User: Here is the target, a HIT family protein: MDCIFCKIIDRSAPAEILYETDTVISFLDILPVNLGHALVVPKGHYRDLTEVPAVILGELFSTVQRLSPVITGAVQAEGFNIIGNNGRAAGQTVFHCHIHIIPRYHDDKGRFRRPQFLQYNNGSFREYGKNLRESIKKESSTWKEK

And the starting minibinder: MRKYVRIEKRFSFEFEGRLYEVLTLFDKDDEIVANLLAYREGDKIKYLKVSGDEDFDANKLVKLN

Folding the sequences together gives this model.
Amino acid sequence: MDCIFCKIIDRSAPAEILYETDTVISFLDILPVNLGHALVVPKGHYRDLTEVPAVILGELFSTVQRLSPVITGAVQAEGFNIIGNNGRAAGQTVFHCHIHIIPRYHDDKGRFRRPQFLQYNNGSFREYGKNLRESIKKESSTWKEK
Amino acid sequence: MRKYVRIEKRFSFEFEGRLYEVLTLFDKDDEIVANLLAYREGDKIKYLKVSGDEDFDANKLVKLN
């Protein structure tokens, strides 16, 4: 398989592995936003978050929860981001689901730009809400509790 | 496949006795095309794609060189 994360999992590509379970692996990102930037990755090859089975998703985010304060503390960061990029438009460049843990410092603002917010006009706020609720209601009628 | 015009060597590291170089390839608009690991295997330089354009094929770099 031509996936760098699958190769790291089977040990055919190098990584600084931080933590590993039967279903999840964590290692340093070699293109860090800040030093200590880590990835948490399910061992199964799922393209993005929406493909991950519910049990594995729970194990993935439990690992993120446990690792985040340890990594943050170890690099003396003042906070952290948890980022999942799903789809090319959202910045995903490796199509094997992964969650970023990014240590943050108050003086690292040069690495991120302040967001430009959009605004709703002419009743569009309510219209977006209505249309989204209708779409969710339609789709949720097919969701099966497992 | 998007063309690259600039290669940036970010850093090197050793892992299990092998030296790896981290490379970033940029297009003409300074957008990342791919991030690669480069390492020596015998007399050849090999490349692994870490991230980048979905259709970028690191094996073609070996054939072009």
């Amino acid at each position: 398989m031509d996936c760098i994360f699958c190769k790291i999992i089977d040990r055919s590509a190098p990584a600084e592995i931080l933590y590993e379970t039967d279903t999840v692996i964590s290692f340093l990102d070699i293109l860090p936003v800040n030093l200590g930037h880590a990835l948490v990755v399910p061992k199964g090859h799922y393209r993005d978050l929406t493909e991950v089975p519910a049990v594995i998703l729970g194990e993935l985010f439990s690992t993120v929860q446990r690792l985040s304060p340890v990594i943050t503390g170890a690099v003396q960061a003042e906070g952290f981001n948890i980022i999942g990029n799903n789809g090319r438009a959202a910045g995903q460049t490796v199509f094997h689901c992964h969650i970023h843990i990014i240590p943050r410092y108050h003086d690292d603002k040069g690495r991120f730009r302040r967001p430009q917010f959009l605004q709703y006009n002419n009743g569009s706020f309510r219209e977006y809400g209505k249309n989204l609720r209708e779409s969710i209601k339609k789709e949720s009628s097919t969701w099966k509790e497992k | 496949m998007r063309k690259y015009v600039r290669i940036e060597k970010r850093f090197s590291f050793e892992f299990e006795g092998r030296l790896y170089e981290v490379l970033t390839l940029f297009d003409k608009d300074d957008e990342i095309v791919a991030n690669l690991l480069a390492y020596r295997e015998g007399d050849k330089i090999k490349y692994l794609k870490v991230s980048g354009d979905e259709d970028f094929d690191a094996n073609k770099l070996v054939k072009l060189n």

Where do they meet?

Model: The binder's four strands lie against target loops bearing P14, I30, L31, T93 and F95, with I4 and R47 also in contact. All structures here are computed, and every verdict on binding is a prediction from a modeled interface, not a measurement.

User: Binder V50 packs on target I30, G52 grazes T93, and E54 pairs with R47 and touches F95. After V50→F/G52→H/E54→Y, is binding more or less avid?

Model: Less avid, the prediction says. No reliable pose emerges, so crowding by three larger side chains is only a guess.

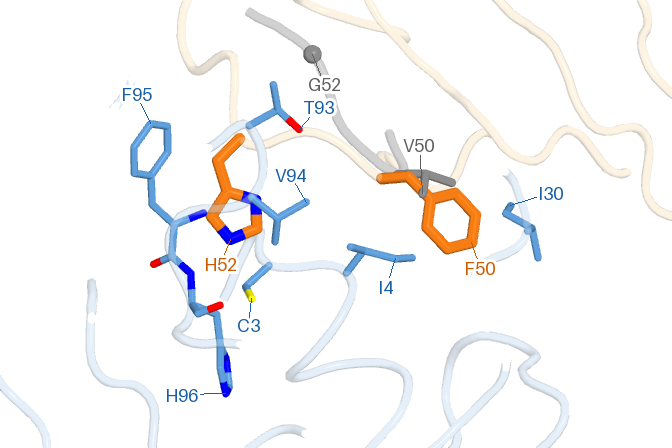
G52→H/V50→F overlaid on the parent's pose near target I4, I30 and T93, with old side chains gray, new ones orange and target residues blue. Only one of the repeated predictions is pictured each time, with dashes for its possible hydrogen bonds; only those that persist from model to model count as bonds in the text.

User: Binder F11, Y20 and S51 touch target I30, P14 and T93, respectively. How does F11→Y/Y20→M/S51→Q stack up against the parent?

Model: Behind it in predicted binding. Y11 trades packing for a hydrogen bond to I30's backbone, M20 keeps P14, and Q51 adds L31. Binder F15 gains A15 and E16, but F13 leaves P14. Lost aromatic packing may outweigh the gains.

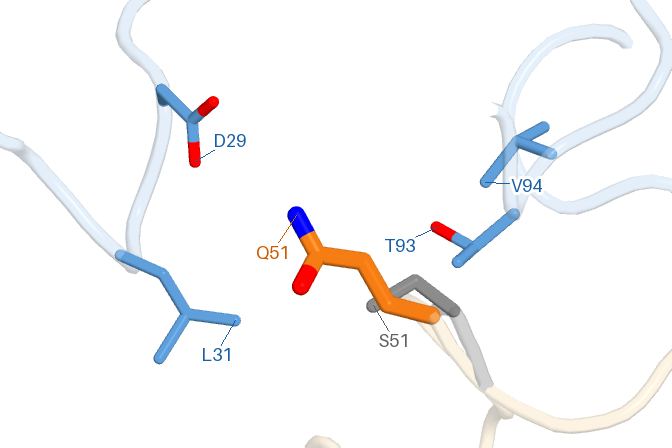
S51→Q beside target L31 and T93.

User: Binder F13 rests on target P14. Does F13→L gain or lose affinity?

Model: Neither; predicted affinity is conserved. Leucine still covers P14, so a ring seems optional here. The parent stays.

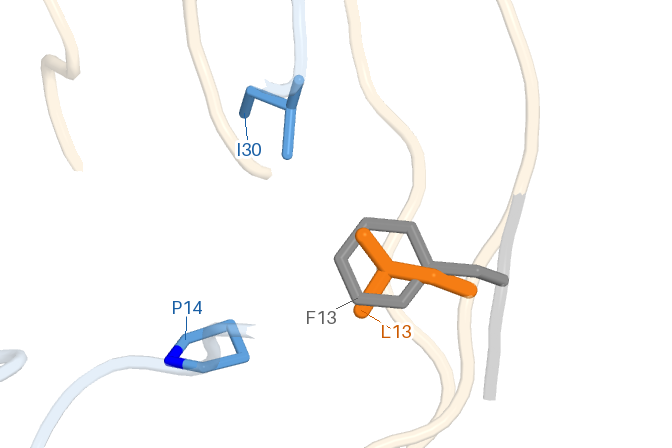
F13→L beside target P14 and I30.

User: Binder F11, in the first strand, packs on target I30. Should F11→W keep, gain or lose binding?

Model: It is predicted to gain greatly, and becomes the parent. W11 both packs on I30 and hydrogen-bonds to its backbone, a combination the indole's broad face and NH probably allow. Binder F15 also gains A15, while R10 leaves L31.

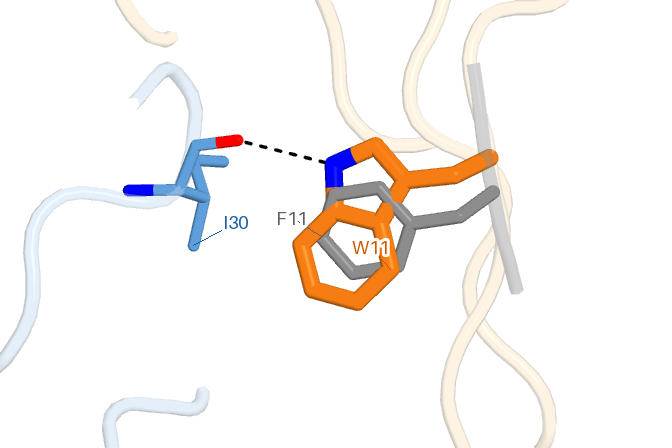
F11→W beside target I30.

User: Binder E21, in the second strand, has no steady target contact. Would E21→D loosen the hold?

Model: No, the modeled hold is about the same. D21 keeps the charge and makes no steady contact either.

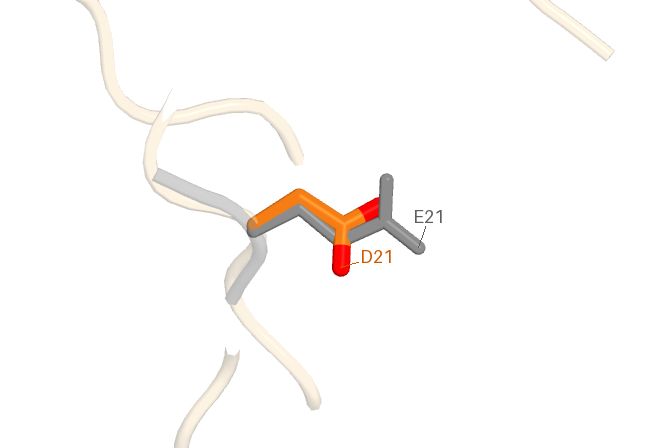
E21→D, with no target residue close enough to draw.

User: In this parent, binder F15 covers target P14 and A15, G52 hydrogen-bonds to T93 backbone to backbone, and E54 pairs with R47 and R88 and touches F95. How avid is F15→Y/G52→D/E54→D?

Model: Far less avid, by prediction. D52 keeps the T93 bond and adds one to F95's backbone, but Y15 loses A15, D54 disengages, and binder L48 leaves I4. The extra bond may come at the cost of a poorer overall fit.

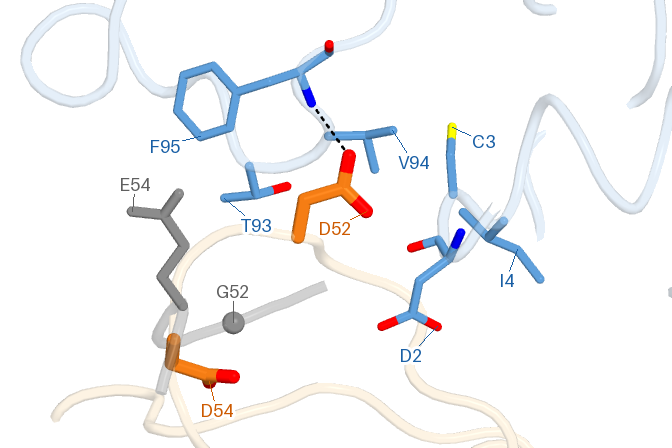
G52→D/E54→D near target T93 and F95, with the parent laid onto the new pose.

User: Binder K28 sits in a loop without steady target contact. How does K28→E compare?

Model: Roughly level in predicted binding. E28 makes no steady contact either, which likely explains why reversing the charge matters so little.

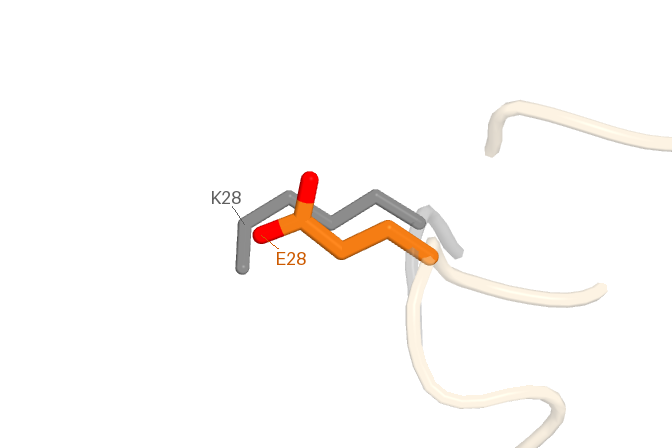
K28→E, with no target residue within drawing range.

User: Binder F13 and Y20 share target P14, and D53 skims R88. Explain whether F13→L/Y20→K/D53→P gains or loses affinity.

Model: It loses a great deal of predicted affinity, and its pose is uncertain. F13→L alone was tolerated in the earlier parent, so suspicion falls on a charge beside P14, a proline constraining the loop, or the combination.

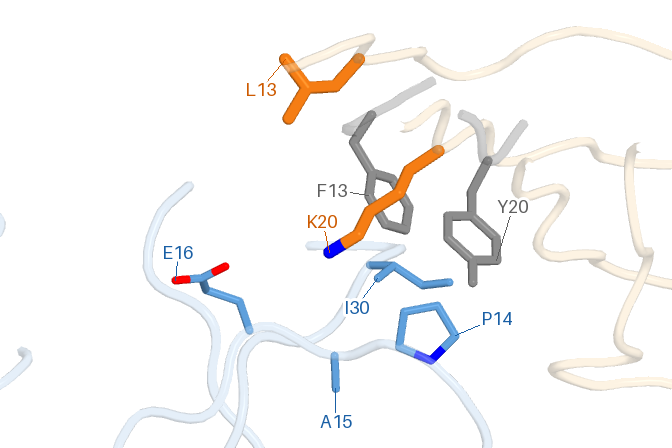
Y20→K/F13→L near target P14, A15, E16 and I30.

User: Binder R40, in the third strand, has no steady target contact. What is expected of R40→K?

Model: It is likely to keep its binding. Lysine preserves the charge and also stays off the interface. The swap is not carried forward here.

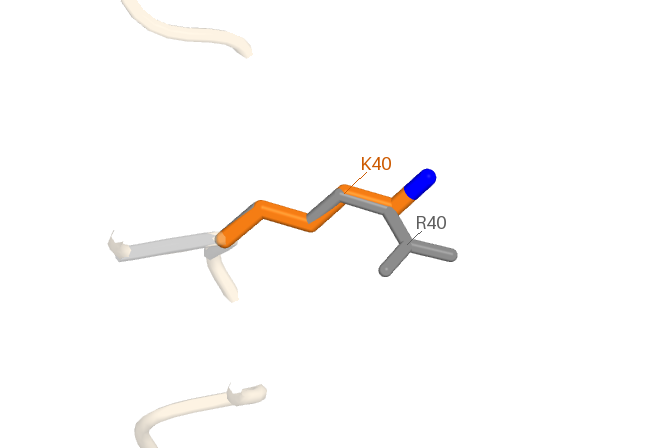
R40→K, with no target residue near enough to show.

User: Binder F13 packs on target P14, K49 brushes D2 and I4, and E54 engages R47, R88 and F95. Does F13→V/K49→R/E54→D loosen the hold?

Model: Yes, the predicted hold is far looser. R49 gains a salt bridge and a hydrogen bond with D2, but V13 loses P14 and D54 only grazes R88 and F95. Valine may be too short where leucine sufficed.

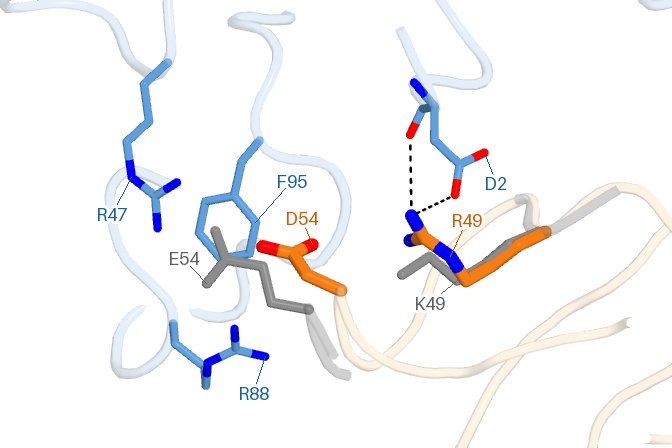
E54→D/K49→R among target D2, R47, R88 and F95.

User: Binder W11 holds target I30, F15 covers P14 and A15, and E54 reaches both arginines and F95. Is W11→N/F15→Y/E54→D more or less avid?

Model: Less avid, the modeling suggests. N11 keeps the hydrogen bond to I30 without the packing, Y15 adds a bond to A15's backbone, and D54 disengages. Binder F13 gains I30, and R10 replaces N35 on L31. As with Y11, a hydrogen bond may not make up for lost packing, though neither is tested alone.

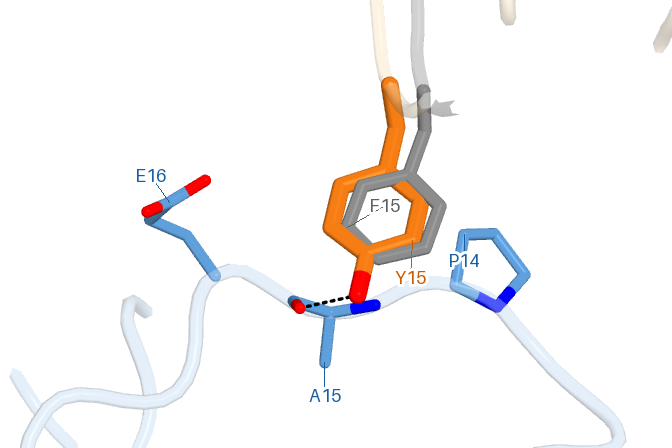
F15→Y beside target P14, A15 and E16.

User: How does E54→D alone stack up, given binder E54's contacts with target R47, R88 and F95?

Model: About level in predicted binding. The shorter D54 keeps only the R88 salt bridge, which apparently suffices. This swap by itself therefore does not explain the losses of the variants containing it.

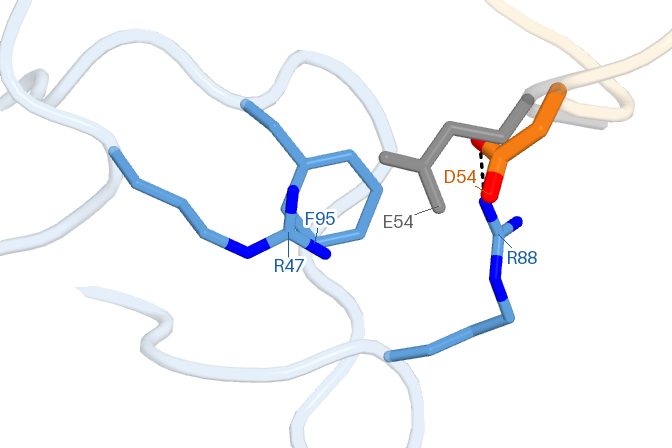
E54→D near target R47, R88 and F95.

User: Binder F15 touches target P14 and A15, N35 touches L31, and L37 spans P14 and I30. Does F15→M/N35→Y/L37→I gain or lose affinity?

Model: It loses predicted affinity. All three keep their partners and M15 adds E16, while binder E54 slips off F95. These contacts do not clearly explain the drop.

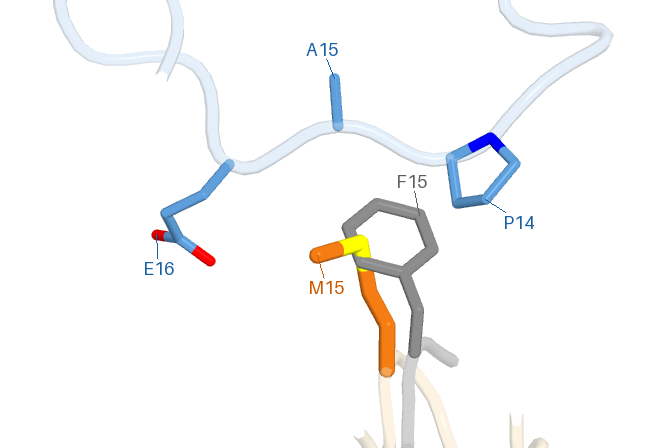
F15→M beside target P14, A15 and E16.

User: Binder R40 is off the interface, while in the fourth strand L48 packs on target I4 and A13, and V50 on I30. Should R40→K/L48→M/V50→A keep, gain or lose binding?

Model: It is expected to gain, and all three swaps enter the parent. M48 keeps I4 and A13, A50 lightly touches I4, I30 and V94, and binder R10 regains L31. R40→K alone was neutral, so flexible methionine, smaller alanine or both may let the strand settle better.

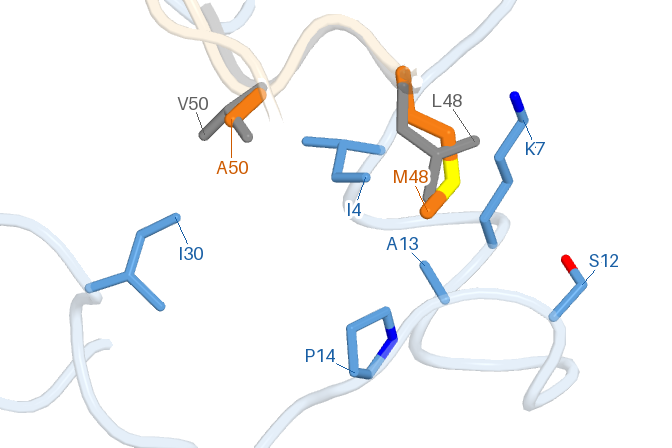
L48→M/V50→A near target I4, A13 and I30.

User: Binder Y20 lies against target P14. Would Y20→Q loosen the hold?

Model: Yes, it is predicted to loosen. Q20 still touches P14, but a polar amide probably matches proline less well than a flat aromatic ring does.

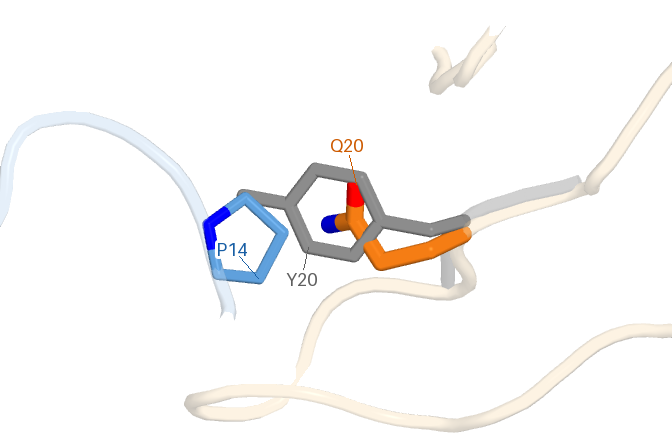
Y20→Q beside target P14.

User: Binder F13 packs on target P14, M48 on I4 and A13, and D53 now pairs with R88. How avid is F13→Y/M48→R/D53→S?

Model: Far less avid in the prediction, with no dependable pose. Putting a charge against nonpolar I4 and removing the acid beside R88 are plausible causes, but the swaps cannot be separated.

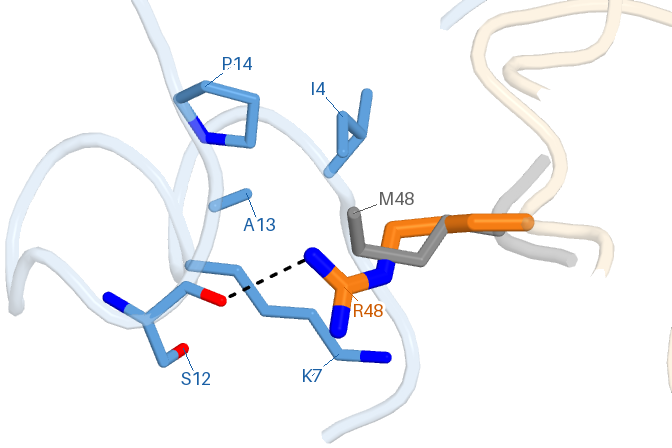
M48→R near target I4, K7 and A13.

User: Binder V22 touches target I30 and L31. Where does V22→M stand against the parent?

Model: Behind it in predicted binding. M22 keeps I30 but loses L31. Compact, branched valine probably fits this spot better, and it also suits a strand.

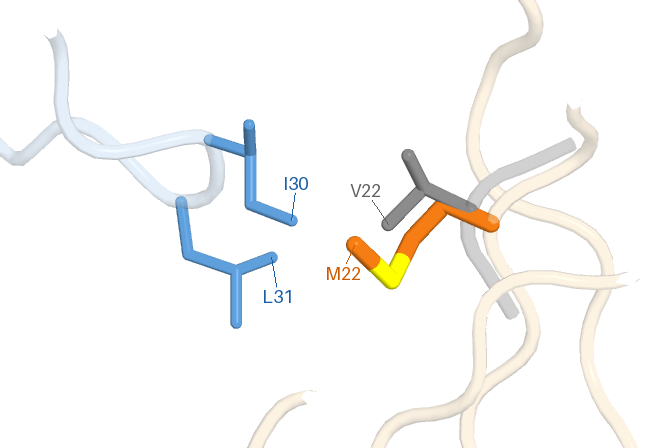
V22→M beside target I30 and L31.

User: Does Y20→F, at the binder tyrosine on target P14, gain or lose affinity?

Model: Neither; predicted affinity holds and the parent stays. F20 still packs on P14. Together with the glutamine result, this suggests that the ring matters and the hydroxyl does not.

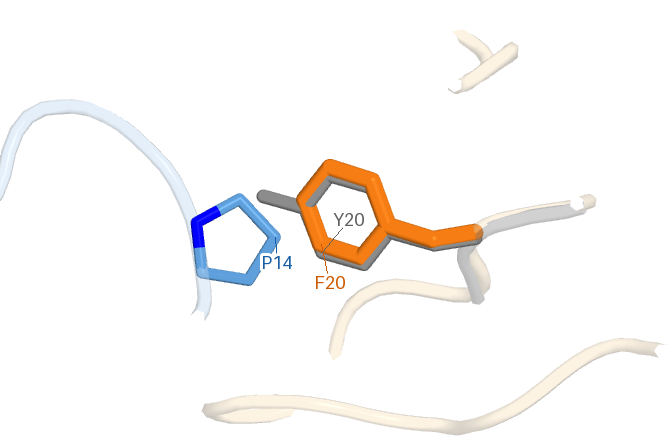
Y20→F beside target P14.

User: Which design is best overall?

Model: The one carrying F11→W/R40→K/L48→M/V50→A, with a confidently modeled interface and far better predicted binding than the start: MRKYVRIEKRWSFEFEGRLYEVLTLFDKDDEIVANLLAYKEGDKIKYMKASGDEDFDANKLVKLN

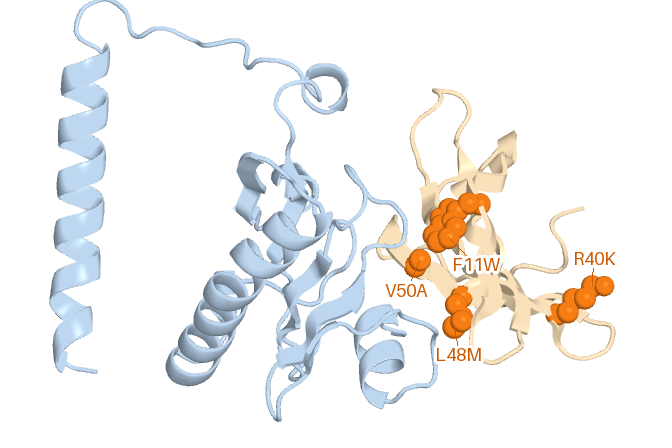
The final complex, target pale blue and binder pale orange, with side chains that differ from the start as orange spheres.

User: What does this target want from a binder?

Model: The predictions favor nonpolar cover over target P14, I30 and L31. The clearest gain is tryptophan at binder 11, which both packs on I30 and bonds to its backbone. Around P14, they favor an aromatic ring at 20 and phenylalanine or leucine at 13, with F15 and L37 retained. Valine suits 22, and M48 with A50 suits the patch around target I4, though only as tested together.

At the polar edge, binder G52 bonds to target T93's backbone, while D53 and E54 pair with R88 and R47; aspartate also serves at 54. The single swaps at binder 21, 28 and 40 make little difference.

The predictions disfavor glutamine at 20 and methionine at 22. Less certainly, since these come only in combinations, they argue against bulk at 50 and 52, positive charge at 20 or 48, losing the acid at 53, and giving up packing for extra polar contacts.